The surface this nanobody covers, on a RelE/ParE family toxin from a type II toxin-antitoxin system, is built mostly from two helical stretches. One lies near the toxin's N terminus and runs into a short loop, and the other leads to its C terminus. Both mix charged side chains with hydrophobic ones.

Target sequence: MSTDDTAVAIFHSEAEREIGRLDATDSNDALTAIINCLSHPVPESVIEKGYENCKELQQLRQGDLRLYVTLVTDIPDYTVLWVFAVKKHRYRNLQKFDARACGKVRALREISSDEIEGYLQRNEALTLEKLRQTREKL

Starting nanobody: QVQLQESGGGLVQPGGSLRLSCAASGSTFSILLRGWYRQVPGKERELVATINYGGDTKFADSARGRFTISRGNAKNTVYLQMNNLKPEDTAVYYCWSLSLSTPAEGTWGQGTQVTVSS

The predicted pose of the binder on its target:
């Protein structure tokens, strides 16, 4: 299986909503950031460090956008990028991340291959191919 | 899940006008693009026009200058205003949307017939 079939993004409803409200340039940038991460030979290298009290919450940057994500690479056959939020402006107020919210991020990182296949079957996970096709229509 | 409902199709004379409406319901906050495709029997569906949340539009060459696309004031409704209609505009018109949770080809309504004929 190629990286195009084994690297996937899963979006929380907040991130879906935020991307849907972006203009054409910014929505293209959001998808481009995700595609560049998932298609990179070492996806971890394009991820910015998380918060001190929640290392699992990470960021991607593209243009004026910051994407709040967690990258999971220790699953058999899959690389998963969870996308929690997409912010256009600088959102730097988080000096300390809520422990309950961080626990939710950690729980999502324990996703199994069977669960990912379920997300794919329901169109709730997007492969690189689907991400590229979607971006092309924007 | 997004559900799309078209209305406004019908019979019109060449040179006339028609306004199609599409109401969306369900998980509409995640929709990236909305628009219209059309299909003549025996041919593939073709894009007519799209609009995003910010009002950016795209048109097929055959529609540019004659058709306009707009969003409703406060609702999940998209309109296609078709002016100076020609017999070759005769087709089934499908409301269409694209979101992250749909197939890459998007989601279609059931279609509304537009017939341009004397």
């Amino acid at each position: 299986m190629s990286t195009d079939d084994t690297a996937v993004a899963i979006f929380h409803s907040e991130a879906e909503r935020e991307i849907g409200r972006l203009d054409a340039t910014d929505s293209n940038d959001a998808l481009t950031a995700i595609i560049n991460c998932l298609s990179h030979p070492v996806p971890e290298s394009v991820i910015e460090k998380g918060y001190e009290n929640c290392k699992e919450l990470q960021q991607l940057r593209q243009g004026d956008l910051r994407l709040y994500v967690t990258l999971v690479t220790d699953i058999p056959d899959y690389t998963v990028l969870w996308v929690f939020a997409v912010k256009k402006h600088r959102y730097r107020n988080l000096q300390k991340f809520d422990a309950r919210a961080c626990g939710k991020v950690r729980a999502l990182r324990e996703i199994s291959s069977d669960e990912i296949e379920g997300y794919l079957q329901r169109n709730e996970a997007l492969t690189l191919e689907k991400l590229r096709q979607t971006r092309e229509k924007l | 899940q997004v559900q799309l409902q078209e209305s406004g199709g019908g019979l019109v004379q060449p040179g006339g006008s028609l306004r199609l409406s599409c109401a969306a319901s369900g998980s509409t906050f995640s929709i990236l693009l909305r628009g219209w495709y059309r299909q003549v029997p025996g041919k593939e569906r073709e894009l007519v026009a799209t609009i995003n949340y910010g009002g950016d539009t795209k048109f097929a060459d055959s529609a540019r200058g004659r058709f306009t696309i707009s969003r409703g004031n406060a609702k999940n409704t998209v309109y296609l205003q078709m002016n100076n209609l020609k017999p070759e505009d005769t087709a089934v018109y499908y409301c269409w949307s694209l979101s992250l949770s749909t197939p890459a080809e998007g989601t279609w309504g059931q279609g509304t017939q537009v017939t341009v004929s004397s």

Every structure here is a model, and every effect on binding is a prediction drawn from the modelled interface, with nothing measured. Numbering runs sequentially along each chain, not by an antibody scheme.

At the outset, the binder's CDR1 reaches both stretches, from target E16, R17 and I19 across to K137 and L138. CDR2 meets target R21, A24 and L138, while CDR3 lies along the C-terminal stretch and also reaches F11 and E16. Mutations always refer to the binder. Each candidate is made from, and compared with, the best design so far, which I call the working design.

The first candidate is A104E, in CDR3, where the alanine rests against target Q133. Predicted affinity falls sharply, and the model can no longer place the binder with confidence. Target K130 and K137 might look like partners for an acid, but a plausible reading is that this spot is too tight for a long, charged side chain.

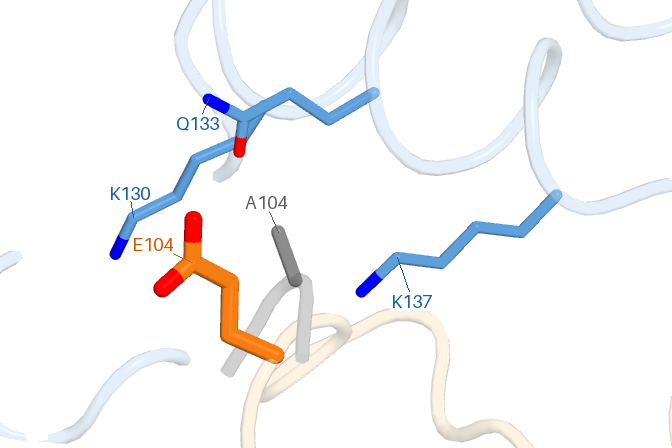
A104E beside target K130, Q133 and K137, with the old side chain in gray, the new one in orange and target residues in blue. Each close-up shows one of several predicted models, with close polar atoms joined by dashes; some don't hold up in repeat predictions, and the text doesn't count them.

S30T adds a methyl group to a CDR1 serine that touches target E16. Predicted affinity falls, and no reliable binding geometry emerges. Branching so close to the backbone may be awkward here, though there are no contacts to confirm it.

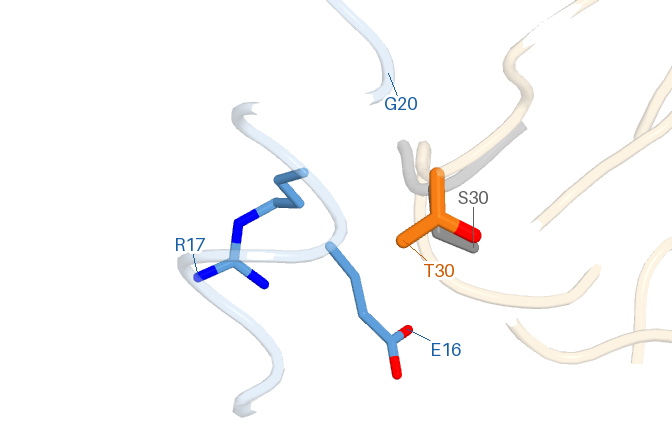
S30T with target E16, R17 and G20.

In CDR2, G54V replaces a glycine that makes no consistent contact with the toxin. Predicted affinity rises, and this becomes the working design. The valine packs against target D23, and binder F29 picks up a contact with target S13. Valine probably supplies surface that glycine lacks, and it may also stiffen the loop.

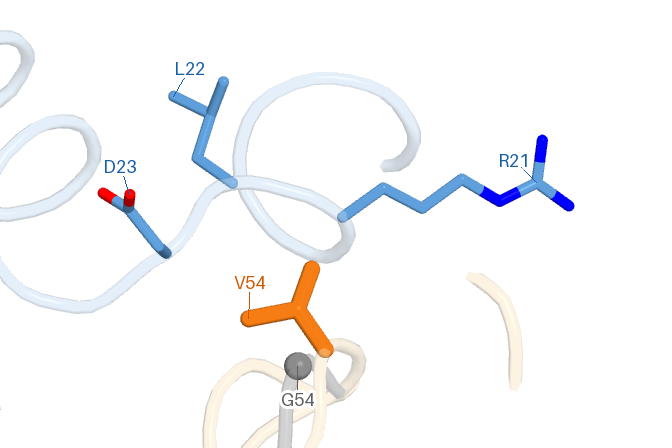
G54V with target R21, L22 and D23.

F29S+V54G removes the CDR1 ring lying on target S13 and R17, together with the valine on D23. The pair lowers predicted affinity. The serine keeps only R17 and the glycine loses D23, although binder S30 gains a hydrogen bond to target E16. Undoing the valine could account for the drop, so this says little about serine itself.

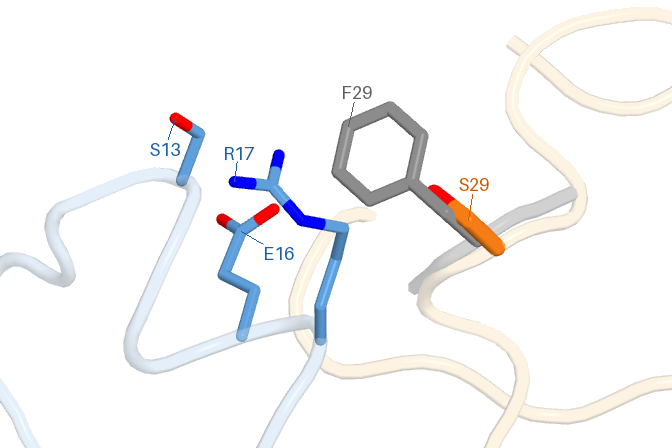
F29S, one of the paired mutations, with target S13, E16 and R17.

F29L changes that same ring on target S13 and R17 while leaving V54 in place. Predicted affinity is essentially unchanged, so the working design keeps phenylalanine. Leucine touches R17 but not S13, which suggests that neither aromaticity nor this S13 contact is worth much.

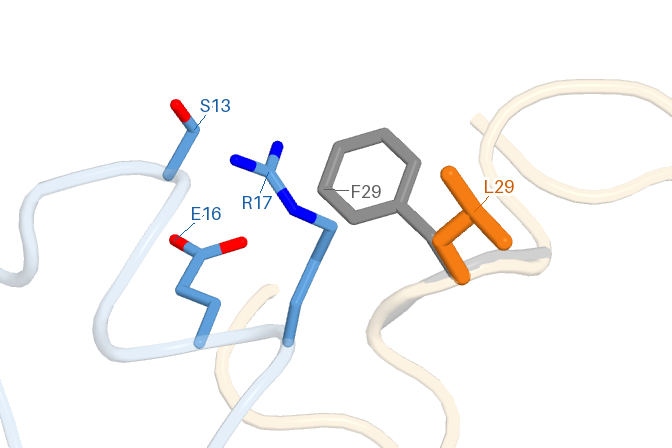
F29L with target S13, E16 and R17.

Y53R+L100G alters a CDR2 tyrosine lying against target R21 and a CDR3 leucine that contacts F11, E16 and L126. There is a steep fall in predicted affinity, and the binder's position becomes uncertain. Glycine would empty a largely hydrophobic site, and arginine would bring a positive charge up to R21. Either could be costly, and the pair cannot separate them.

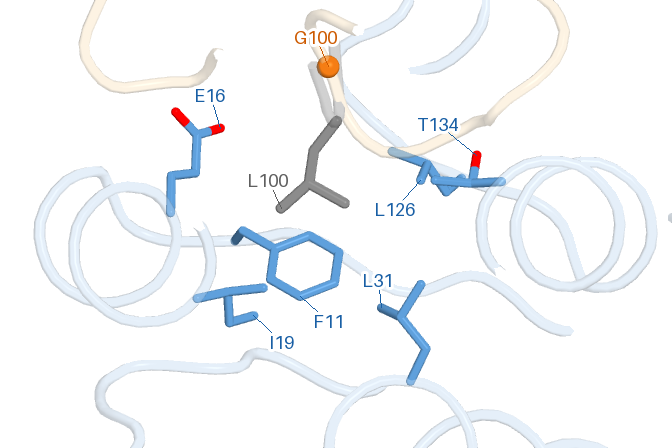
L100G, with the variant laid onto the earlier design's pose, among target F11, E16, I19, L31, L126 and T134.

K58R exchanges one base for another at a CDR2 position that hydrogen-bonds to the backbone of target L138. Predicted affinity holds about level, and lysine stays. Arginine makes the same bond, so either donor seems to serve at the end of the toxin chain.

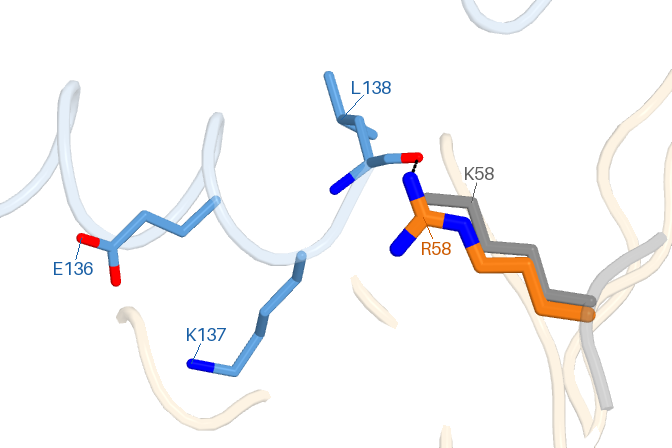
K58R with target E136, K137 and L138.

Next comes Y53A+S101I, changing the tyrosine on target R21 and a CDR3 serine that only grazes N123. Predicted affinity falls. Alanine still touches R21 and isoleucine reaches target E16, but binder F29 loses S13. The new packing against an acidic residue may not repay the loss of the ring, though neither mutation is tested alone.

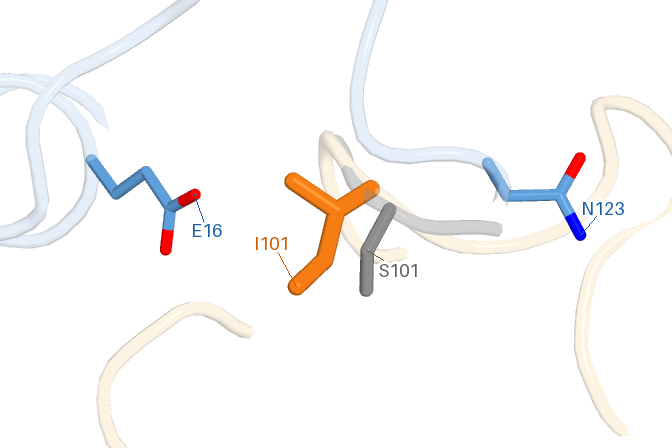
S101I, from this pair, with target E16 and N123.

L32W enlarges a CDR1 leucine that sits between target I19 and L138, bridging the two stretches. The result is a fall in predicted affinity. Yet the tryptophan keeps both partners, adds target G20, L31 and T134, and hydrogen-bonds to the backbone of E16. The contacts alone do not explain the loss; perhaps the indole crowds a site that leucine already fills.

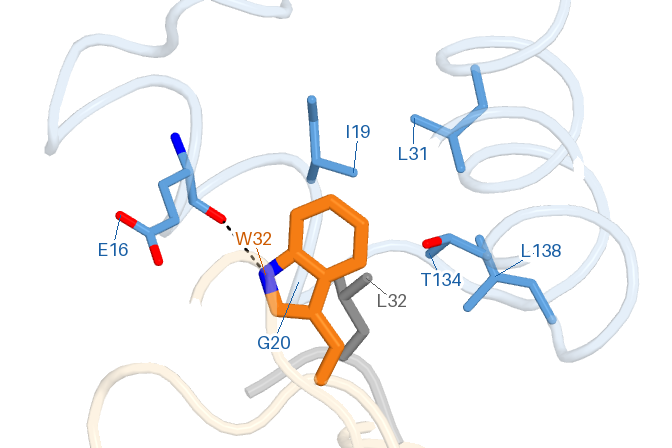
L32W among target E16, I19, G20, L31, T134 and L138.

L32V+Y53K shortens the same leucine on target I19 and L138 and replaces the tyrosine on R21. Predicted affinity drops a long way, with no trustworthy arrangement of the complex. Valine may be too short to bridge the site, and lysine may be repelled by R21. As with arginine, the basic residue at 53 arrives with a trimmed leucine, so the cause stays ambiguous.

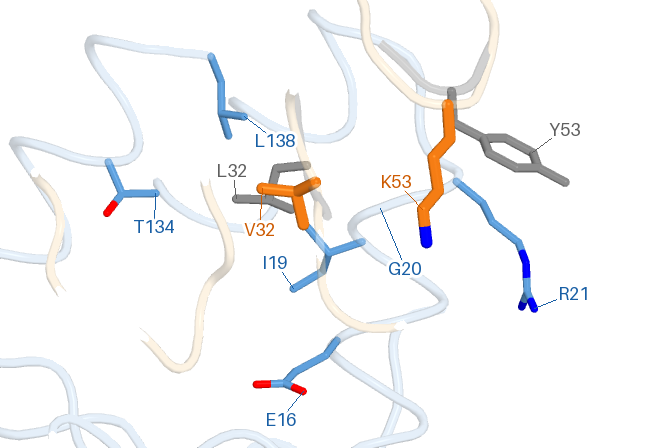
L32V+Y53K with target E16, I19, G20, R21, T134 and L138.

N52F+Y53S changes neighbors in CDR2: an asparagine that brushes target L22, D23 and A24, and the tyrosine on R21. Here predicted affinity falls. Phenylalanine packs against target D23, A24 and L138, and serine hydrogen-bonds to the backbone of G20, while binder F29 loses S13. The added bulk or the missing tyrosine may shift the binder enough to outweigh the new contacts.

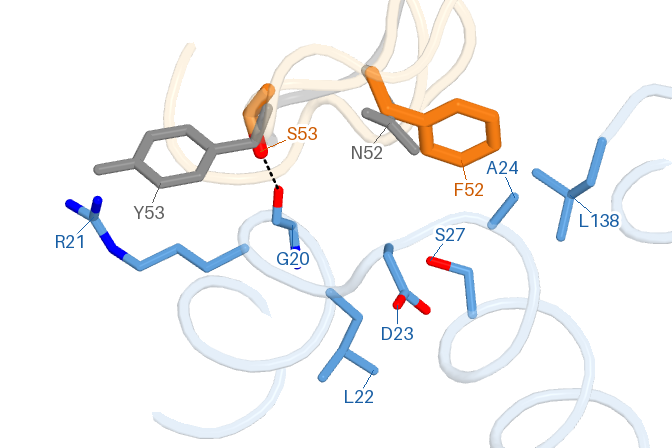
N52F+Y53S with target G20, R21, L22, D23, A24, S27 and L138.

D56P+L98W involves a CDR2 aspartate that hydrogen-bonds to the backbone of target A24, close to the like charge of D23, and a CDR3 leucine lying on T134 and K137. Predicted affinity falls heavily, and the model settles on no dependable orientation. Proline would remove the repulsion but also sacrifice the side-chain bond and constrain the loop, while tryptophan may not fit against the helix. Either or both could be responsible.

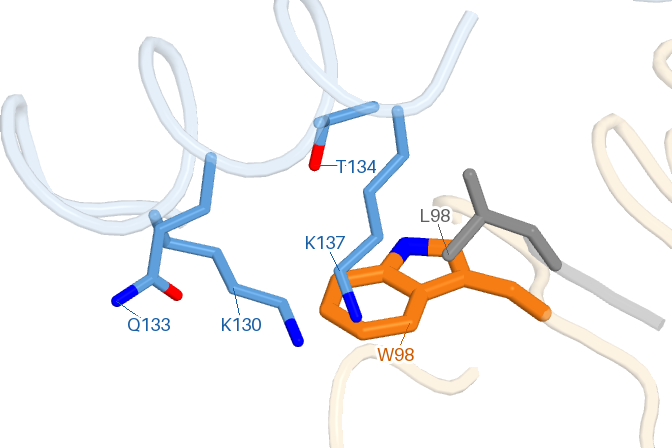
L98W, one half of the pair, with target K130, Q133, T134 and K137.

Y53N+P103V replaces the tyrosine on target R21 and a CDR3 proline in marginal contact with K130. This combination brings predicted affinity down. Asparagine packs against target G20 and hydrogen-bonds to its backbone, valine remains marginal at K130, and binder F29 again loses S13. The cost could lie in the lost ring or in the proline's role in shaping CDR3.

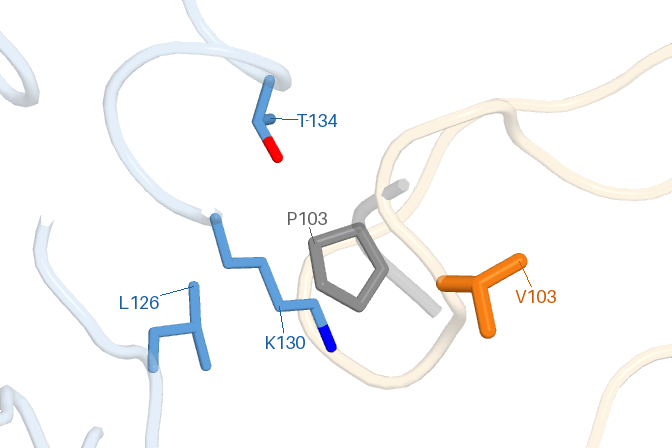
P103V, from this pair, with target L126, K130 and T134.

F29D puts an acid in place of the ring on target S13 and R17. Predicted affinity rises, and the mutation joins V54 in the working design. Aspartate packs only against R17, with no salt bridge evident in this model. Since leucine made no difference here, the likely advantage is a negative charge near target R17 and R21.

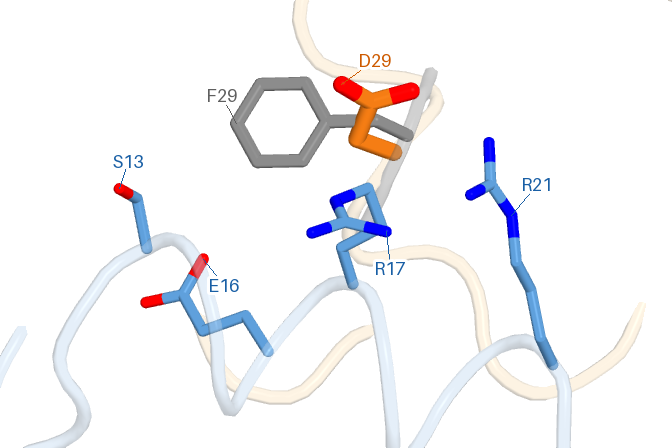
F29D with target S13, E16, R17 and R21.

S30K+Y53Q changes the serine touching target E16 and the tyrosine on R21. Together they raise predicted affinity, and both are carried forward. Lysine forms a salt bridge with target E16, hydrogen-bonds to S13 and packs along both of them and R17, despite the latter's like charge. Glutamine rests on target G20. Binder D29 now makes a salt bridge with R17, and V54 extends to target L22. The matched charges are an attractive explanation, and lysine lacks threonine's branch, but neither mutation can be credited separately.

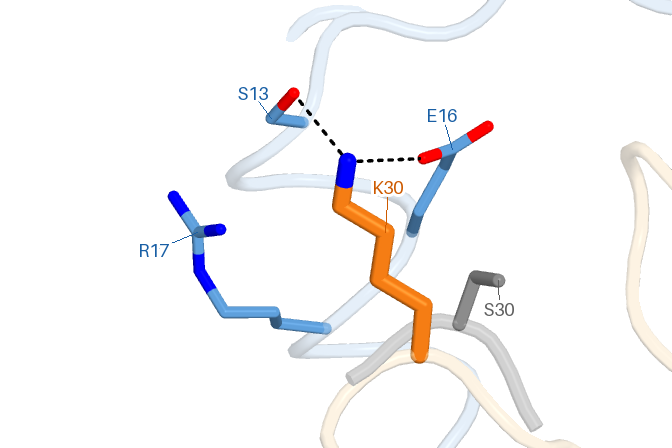
S30K, one of the paired mutations, with target S13, E16 and R17.

The best design overall therefore carries F29D+S30K+Y53Q+G54V. Its predicted affinity is far above that of the starting nanobody, and its interface is modelled with confidence.

Final nanobody: QVQLQESGGGLVQPGGSLRLSCAASGSTDKILLRGWYRQVPGKERELVATINQVGDTKFADSARGRFTISRGNAKNTVYLQMNNLKPEDTAVYYCWSLSLSTPAEGTWGQGTQVTVSS

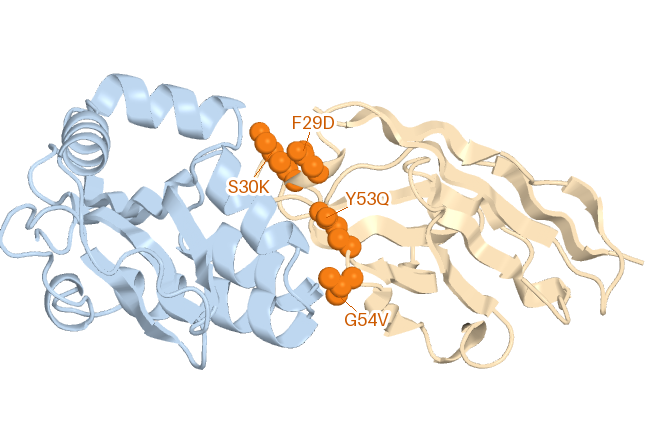
The whole final complex, with the target in pale blue, the binder in pale orange and the side chains that differ from the start as orange spheres.

For this target, the predictions favor a hydrophobic center with complementary charges at its edge. In the binder, L32 and L33 cover target I19, K137 and L138, W96 and L98 lie against the C-terminal helix, and L100 meets F11 and L126. Leucine remains the best-supported choice at 32, 98 and 100, although only L32W is tested alone. Toward the N-terminal helix, the models favor an acid at 29 facing target R17, and lysine at 30 facing E16, the latter in combination with glutamine at 53 over G20. Valine suits position 54, against target L22 and D23. The bonds to the target backbone come from an aspartate at 56 for A24, lysine or arginine at 58 for L138, and the CDR3 main chain for K130 and K137.

The predictions argue against glutamate at 104, threonine at 30 and tryptophan at 32. On the weaker evidence of paired mutations, they also discourage a base at 53, proline at 56, extra bulk at 52 or 98, and shrinking 32 or 100. On this surface, fit and charge appear to matter more than simply touching more of the toxin.